# Exploring a nanobody's interface with a putative pre-16S rRNA nuclease

The starting design was a 115-residue nanobody modelled against a putative pre-16S rRNA nuclease from the Microgenomates group. All structures and changes in binding described here came from computation, and none was measured. Residues are numbered sequentially along each chain, without an antibody numbering scheme.

The target, possibly one domain of the full protein: MKYLGIDFGLRRVGLATSDGELASPLKIIEGKNLKELIKKVLEESMGFDRIVVGMPEGKTGKMVNGFINNLKKHGLEVVEADETLSSREAQSIAVISGVSRKKRKFNDDKAAAIILQNYLDTL

The starting nanobody: EVQLVESGGGLVQAGESLRLSCAASGSIASASRVGWYRQPPGKQREGVAAIFGFDITVYAESVKGRFAISKANAKNTVYLQMNSLRPEDTAVYYCKVFIDSESYWGQGTQVTVSS

Folding the sequences together gives this model.
């Protein structure tokens, strides 16, 4: 079973891949608008059996819910990963952010890999 | 259970066209996704083209502008029009449909493009 991990953002989407054991960063895709991002996600999803989307809490969770529902309406098998970030995962993300003073889009695919790995570890 | 039978493959020269057909034994009107995949010699199977919900079509970068996927629900058939064929398009082509959260595969049809 092939898995695609997703860290959703309104202009950028981080992607990760796994054959079921180890998640690794795949790529970051960008779009001018949500419609373009959705189409690019659909294109990347063709080779995958299950899509794992990180579900953060709060207002961001509502936007991610809309993204997930859109993917499901297009016929993708989507599962939500519990993204009440653990204290360890939150510390890892905070350390990476604290080391880099510039916001860099290179972290989106690493975040997608963390999301996917956490999901796989629960199986 | 839905059975899928691909046809229309064969040997062609570079620059020529082929049209693949995938006949389904049951209705595909309720399919959430239909698509074409290919396995080149000695390589893993890869996605070629798909129709998602709301008739959104997507293509692999290597075939954009040359291939066109379509479906005819009344005929329970999915098509792949392949234009401007190249030797690297040589592969076994498979159709796949998703119905009720299950996927079904055809047995494949060989396409060979000589230079």

The nanobody sat across two target helices, mostly through its second binding loop, CDR2. On one helix, binder Ala50 rested against target Met46, and binder Val58 against Glu43 and Met46. On the other, binder Phe54 met target Lys73 and His74, while binder Ile56 leaned on His74 and binder Gly53 shared a backbone hydrogen bond with it. Binder Phe52 spanned the two sides, touching target Leu42, His74 and Leu76.

The nanobody's framework also took part: Tyr37 hydrogen-bonded to the backbone of target Met46, and Lys64 formed a salt bridge with target Glu43.

## Phe54Trp

With Phe54Trp in place, predicted binding was weaker than for the starting design. The phenylalanine had lain against target Lys73 and His74, but the tryptophan mutant could not be placed reliably. Its larger ring may have been hard to accommodate. The starting design remained the parent sequence, the best so far and the basis for the next mutant.

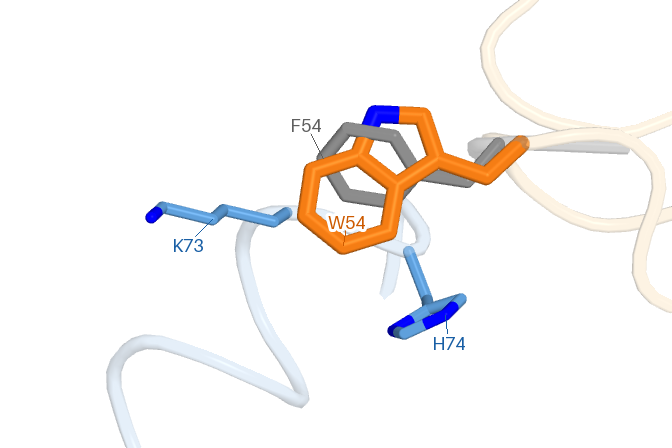
Phe54Trp beside target Lys73 and His74, with the old side chain in gray, the new one in orange and target residues in blue. These views use one predicted model apiece and draw its polar contacts as dashes; the text goes by what most predictions agree on, which may be fewer bonds.

## Val58Thr

Much weaker binding was computed for Val58Thr. Valine had contacted target Glu43 and Met46, whereas the mutant had no dependable pose. Threonine is similar in shape but trades a methyl for a hydroxyl, which suggests that a nonpolar surface mattered here. Valine stayed.

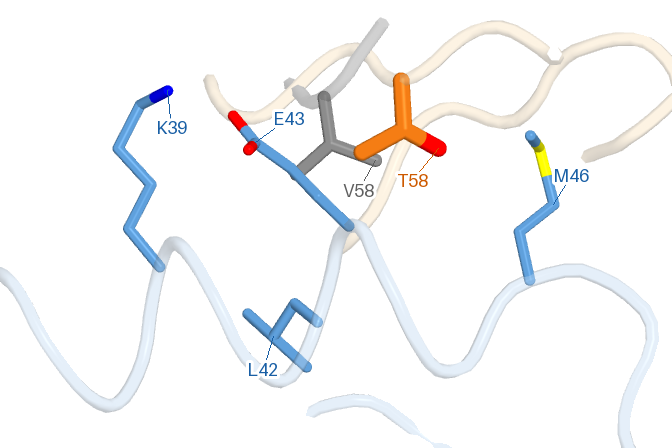
Val58Thr with target Lys39, Leu42, Glu43 and Met46.

## Gly53Arg

Introducing Gly53Arg raised predicted binding, and this mutant became the parent sequence. Arginine kept glycine's backbone hydrogen bond with target His74 and added packing against His74 and Gly75, where glycine had no side chain to offer.

In the binder's CDR1, Ser32 now touched target Gly75, and Arg33 gained hydrogen bonds to the backbone of target Ser45 and Met46. Binder Phe54 lost contact with His74. The benefit may therefore have been shared between two loops.

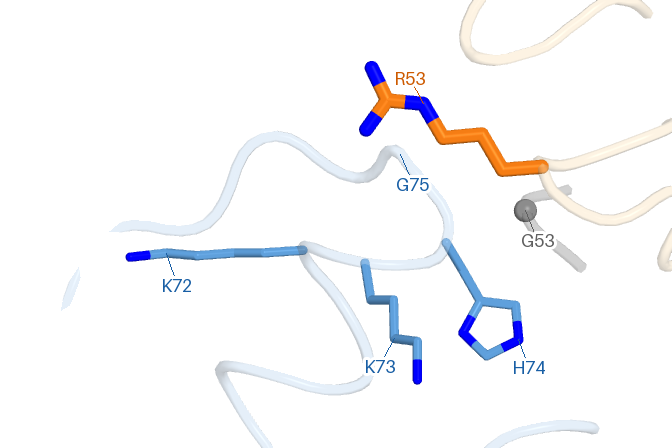
Gly53Arg alongside target Lys72, Lys73, His74 and Gly75.

## Arg53Leu

Arg53Leu underperformed the parent sequence in the predictions and was dropped. Leucine kept a backbone hydrogen bond to target His74, but lay against Lys73 and His74 instead of His74 and Gly75.

Binder Arg33 traded its bonds to target Ser45 and Met46 for one to the Gly75 backbone. Binder Ser32 shifted from target Gly75 to His74, and binder Phe98 picked up Gly75. The new contacts apparently did not make up for those lost.

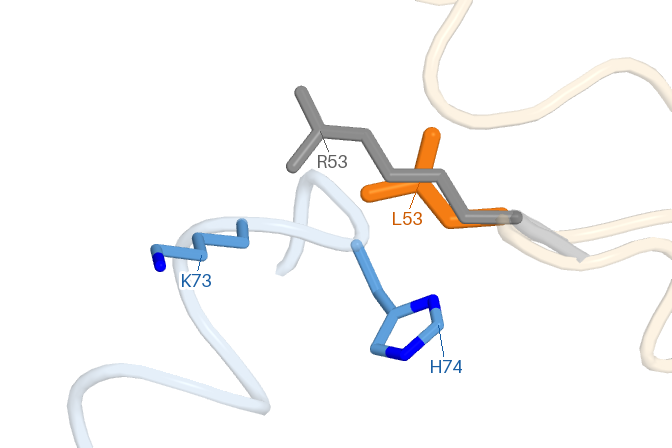
Arg53Leu near target Lys73 and His74, with the old binder overlaid on the new pose.

## Tyr59Phe

Tyr59Phe gave a binder predicted to be on par with the parent sequence. Both rings at this CDR2 position only grazed target Glu43 and Met46, so the missing hydroxyl probably had little role at the interface. The substitution was not kept.

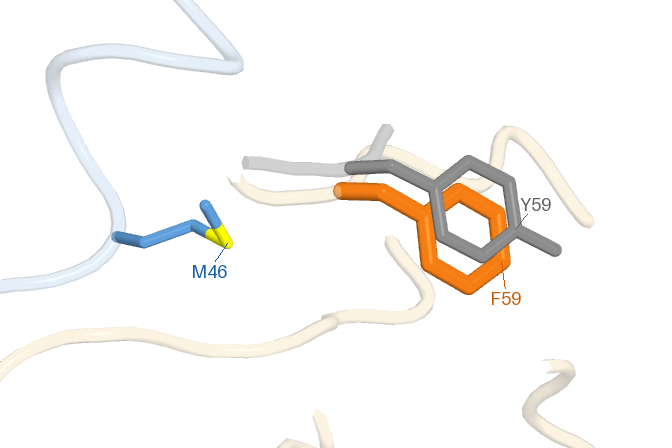
Tyr59Phe next to target Met46.

## Arg33Asp

The Arg33Asp mutant's predicted affinity decreased sharply. Arginine had hydrogen-bonded to the backbone of target Ser45, Met46 and Phe48, and with aspartate no trustworthy pose emerged. Backbone carbonyls need hydrogen-bond donors, which a short, negatively charged side chain cannot supply. That likely explains the loss, and arginine stayed.

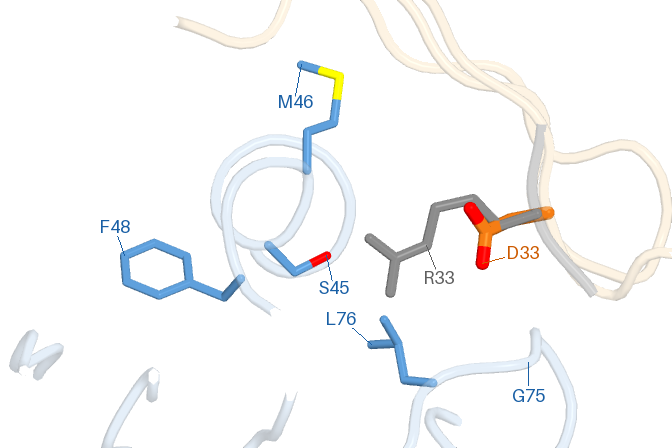
Arg33Asp overlaid on the earlier design's pose, with target Ser45, Met46, Phe48, Gly75 and Leu76.

## Val58Ile

With Val58Ile in place, modelled binding was weaker than for the parent sequence. Valine by now touched target Lys39, Leu42, Glu43 and Met46. Isoleucine kept all but Lys39, and binder Arg33 lost its bond to the Met46 backbone. The extra carbon may have nudged the nanobody out of position, and the substitution was set aside.

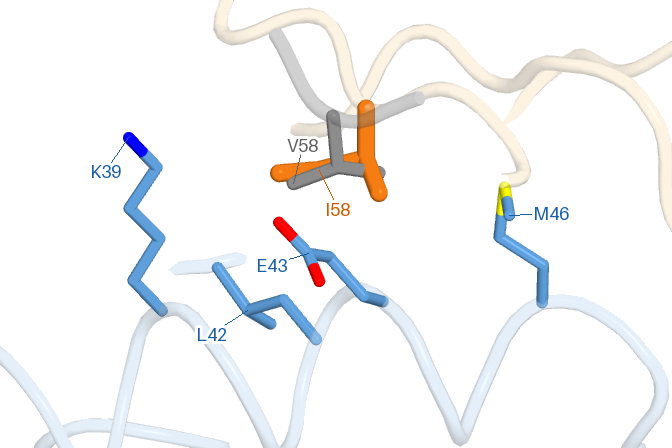
Val58Ile beside target Lys39, Leu42, Glu43 and Met46.

## Phe52Tyr

Tighter binding was computed for Phe52Tyr, which joined Gly53Arg in the parent sequence. Phenylalanine had nestled against target Leu42, His74 and Leu76. Tyrosine kept both leucine contacts, though not His74 in this model, and added a hydrogen bond to the Leu42 backbone. It plausibly suited the site by offering a ring to the nonpolar side chains and a hydroxyl to the polar main chain.

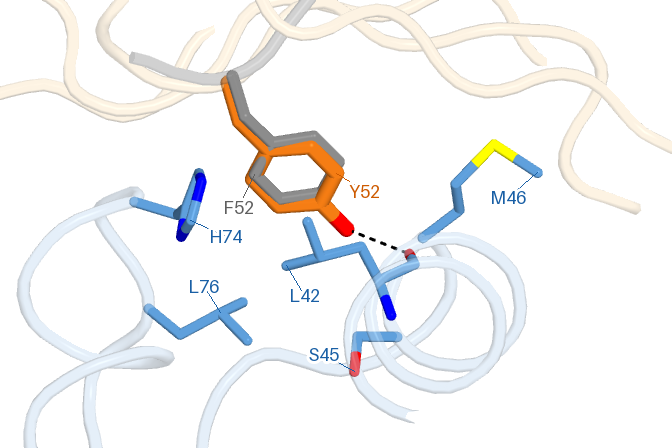
Phe52Tyr among target Leu42, Ser45, Met46, His74 and Leu76.

## Arg33Lys

Introducing Arg33Lys greatly lowered predicted binding, so it was not carried forward. In this parent sequence, arginine bonded to the backbone of target Ser45 and Phe48, while lysine reached only that of Met46. Positive charge alone was evidently insufficient. Arginine's broad guanidinium group can probably bridge separated backbone atoms in a way that lysine's single amino group cannot.

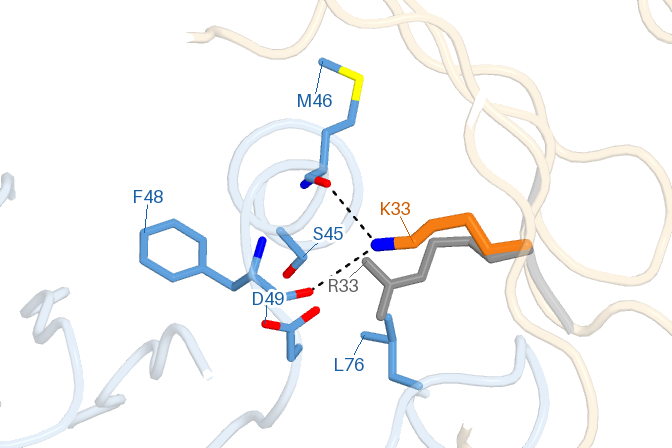
Arg33Lys with target Ser45, Met46, Phe48, Asp49 and Leu76.

## Phe98Tyr

Phe98Tyr was predicted to outperform the parent sequence and was adopted alongside Gly53Arg and Phe52Tyr. In CDR3, phenylalanine had only brushed target Phe48 and Asp49. Tyrosine both rested against Asp49 and hydrogen-bonded to it. A hydroxyl is a good donor for a carboxylate, and it seems to have turned a marginal contact into a useful one.

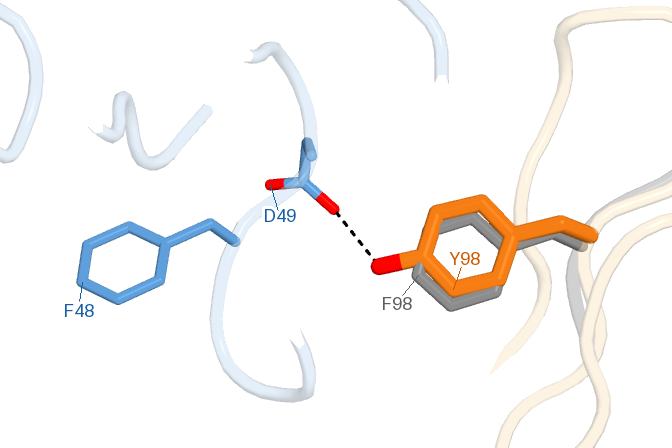
Phe98Tyr beside target Phe48 and Asp49.

## Arg33Glu

Arg33Glu gave what was expected to be a far poorer binder, and it was discarded. Arginine had bonded to the backbone of target Ser45, Met46 and Phe48, while the mutant's placement was uncertain. Glutamate reaches farther than aspartate but likewise lacks donors, so it presumably could not serve those carbonyls.

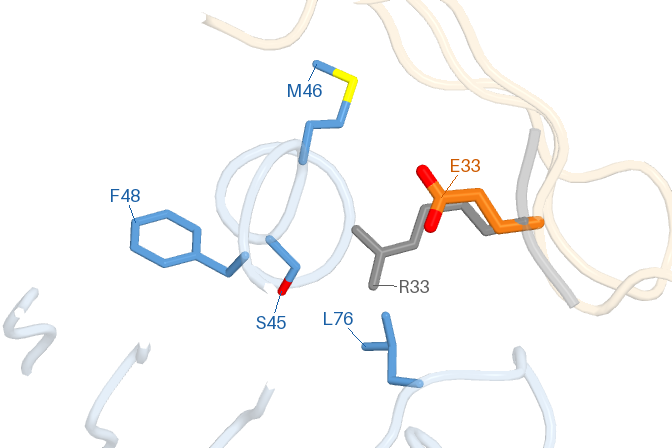
Arg33Glu near target Ser45, Met46, Phe48 and Leu76.

## Ser32Asn

The Ser32Asn mutant's computed affinity fell steeply. Serine had both touched target Gly75 and hydrogen-bonded to its backbone, and asparagine kept the contact without the bond. Since asparagine can form hydrogen bonds, the problem was more likely its length and geometry. Serine was retained.

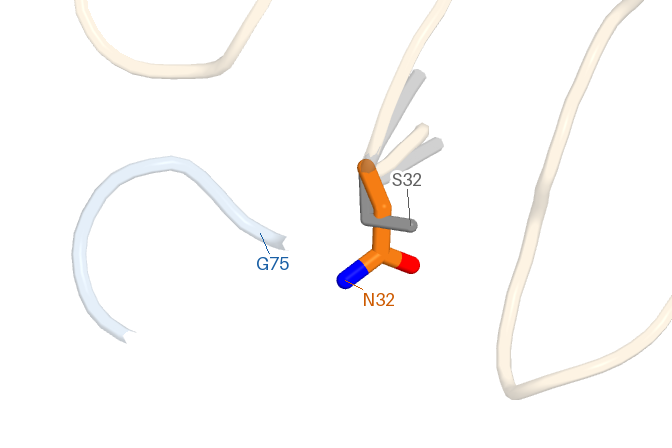
Ser32Asn next to target Gly75.

## Val58Thr on the updated parent sequence

With Val58Thr in this newer background, predicted binding was weaker than for the parent sequence, and valine again stayed. This time the mutant could be placed: threonine preserved valine's contacts with target Leu42, Glu43 and Met46 but lost Lys39. Its hydroxyl was probably a poorer neighbor for the leucine and methionine than a methyl had been.

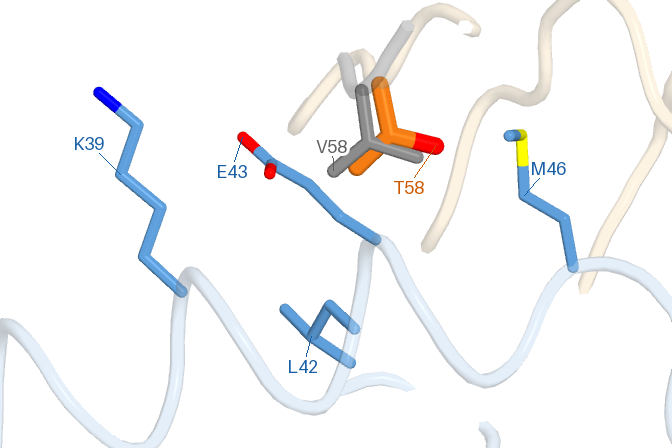
Val58Thr alongside target Lys39, Leu42, Glu43 and Met46.

## Ser32Glu

Much weaker binding was computed for Ser32Glu, leaving the parent sequence unchanged. Glutamate still touched target Gly75 but lacked serine's hydrogen bond to its backbone. Binder Arg33 also lost its bonds to target Ser45 and Met46, and binder Val58 lost target Lys39. A long, charged side chain here appears to have disturbed the wider interface.

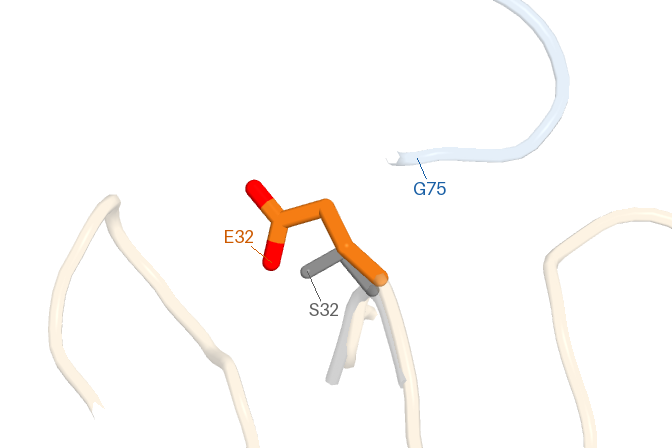
Ser32Glu beside target Gly75.

## Ser103Arg

Introducing Ser103Arg left predicted binding about the same, and it was not adopted. The CDR3 serine had scarcely reached target Asp49, whereas arginine contacted Met1 and Asp49 and formed a salt bridge with the latter. These added contacts do not explain the flat result, although exposed salt bridges often barely repay the cost of shedding water.

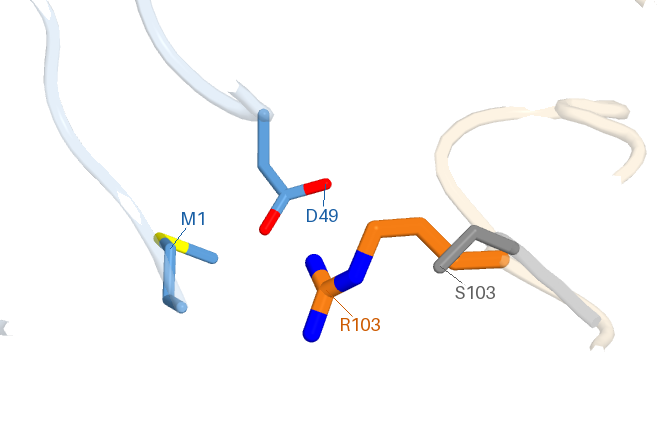
Ser103Arg with target Met1 and Asp49.

## Arg53Ser

When modelled, Arg53Ser underperformed the parent sequence, so arginine remained. Serine kept the packing and backbone hydrogen bond with target His74 and even added a second bond to that backbone, but it lost Gly75. Glycine and leucine had also lacked the Gly75 contact, suggesting that it was part of arginine's advantage.

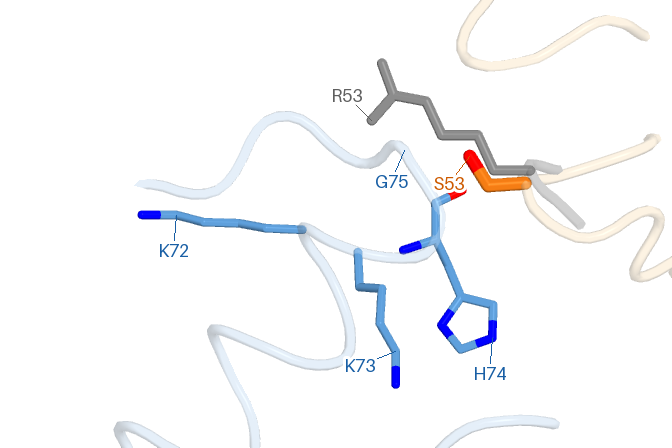
Arg53Ser near target Lys72, Lys73, His74 and Gly75.

## Val58Ile on the updated parent sequence

Val58Ile in this background gave a binder predicted to be far poorer than the parent sequence, and it was dropped. As before, isoleucine touched target Leu42, Glu43 and Met46 but lost Lys39, and binder Arg33 lost its bond to Met46. Binder Tyr52 gained a hydrogen bond to target Ser45, apparently too little to compensate. The repeated pattern points to little room for extra bulk.

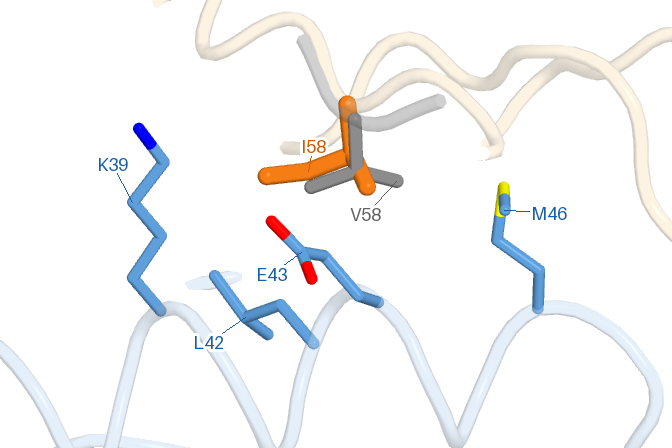
Val58Ile among target Lys39, Leu42, Glu43 and Met46.

## Ala50Trp

The Ala50Trp mutant's predicted affinity decreased greatly, and alanine was kept. Both side chains contacted target Met46, but with tryptophan, binder Tyr37 lost its hydrogen bond to that residue's backbone. Binder Arg33 gave up its bonds to target Ser45 and Met46, instead bonding to the Gly75 backbone and lying against Gly75 and Leu76. The bulky ring probably forced these neighbors away from their partners.

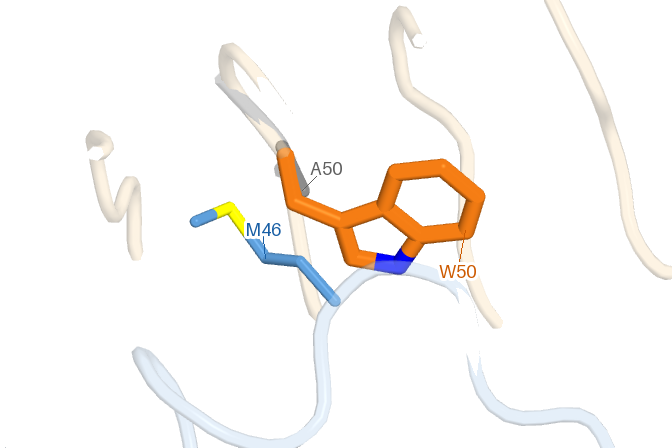
Ala50Trp next to target Met46.

## Val58Gln

With Val58Gln in place, computed binding was far weaker than for the parent sequence, which was retained. Valine had fitted against target Lys39, Leu42, Glu43 and Met46, but the mutant yielded no reliable pose. Glutamine is both longer and more polar, so it may have combined the drawbacks of isoleucine and threonine.

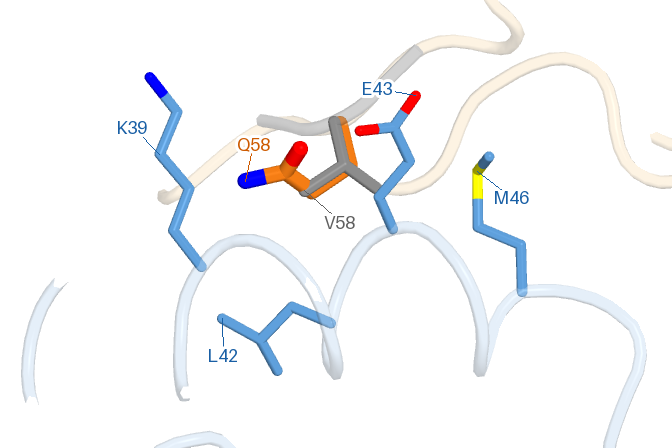
Val58Gln with target Lys39, Leu42, Glu43 and Met46.

## The final design: Phe52Tyr, Gly53Arg and Phe98Tyr

The best design overall carried Phe52Tyr, Gly53Arg and Phe98Tyr. It was predicted to bind far better than the starting nanobody, and its interface was modelled with confidence. In that model, binder Tyr52 touched target His74 as well as both leucines, and binder Lys96 formed a salt bridge with target Asp49.

The final sequence: EVQLVESGGGLVQAGESLRLSCAASGSIASASRVGWYRQPPGKQREGVAAIYRFDITVYAESVKGRFAISKANAKNTVYLQMNSLRPEDTAVYYCKVYIDSESYWGQGTQVTVSS

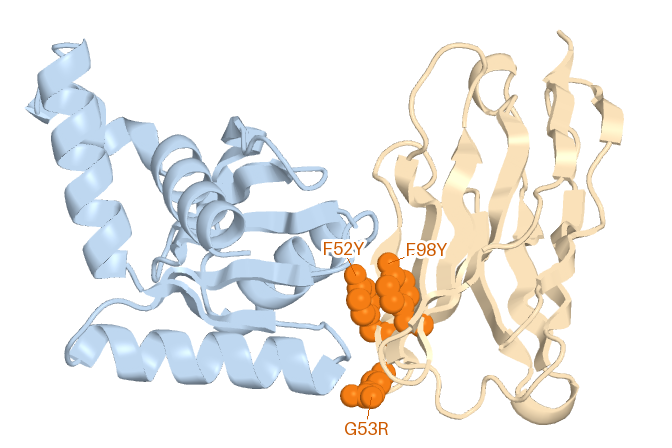
The whole final complex, with the target in pale blue, the binder in pale orange and the side chains from Phe52Tyr, Gly53Arg and Phe98Tyr as orange spheres.

## What this target wants from a binder

The predictions favored hydrogen bonds to the target's backbone where its two helices give way to loops. Binder Arg33 served target Ser45, Met46 and Phe48, with support from binder Tyr37 at Met46. Across the site, the binder's small Ser32 bonded to target Gly75, while its Arg53 covered His74 and Gly75.

They also favored tyrosine over phenylalanine where the hydroxyl had a partner: at binder position 52, facing the target's Leu42 backbone, and at 98, facing Asp49. Beside target Met46, the binder's compact, nonpolar Ala50 and Val58 fared best. Binder Lys64 and Lys96 paired with target Glu43 and Asp49, though neither lysine, nor Tyr37, was varied.

The predictions argued against acids or even lysine at binder position 33, longer side chains at 32, leucine or serine at 53, tryptophan at 50 or 54, and added size or polarity at 58. Overall, they favored substitutions that added a contact while preserving the close fit and the network of backbone hydrogen bonds.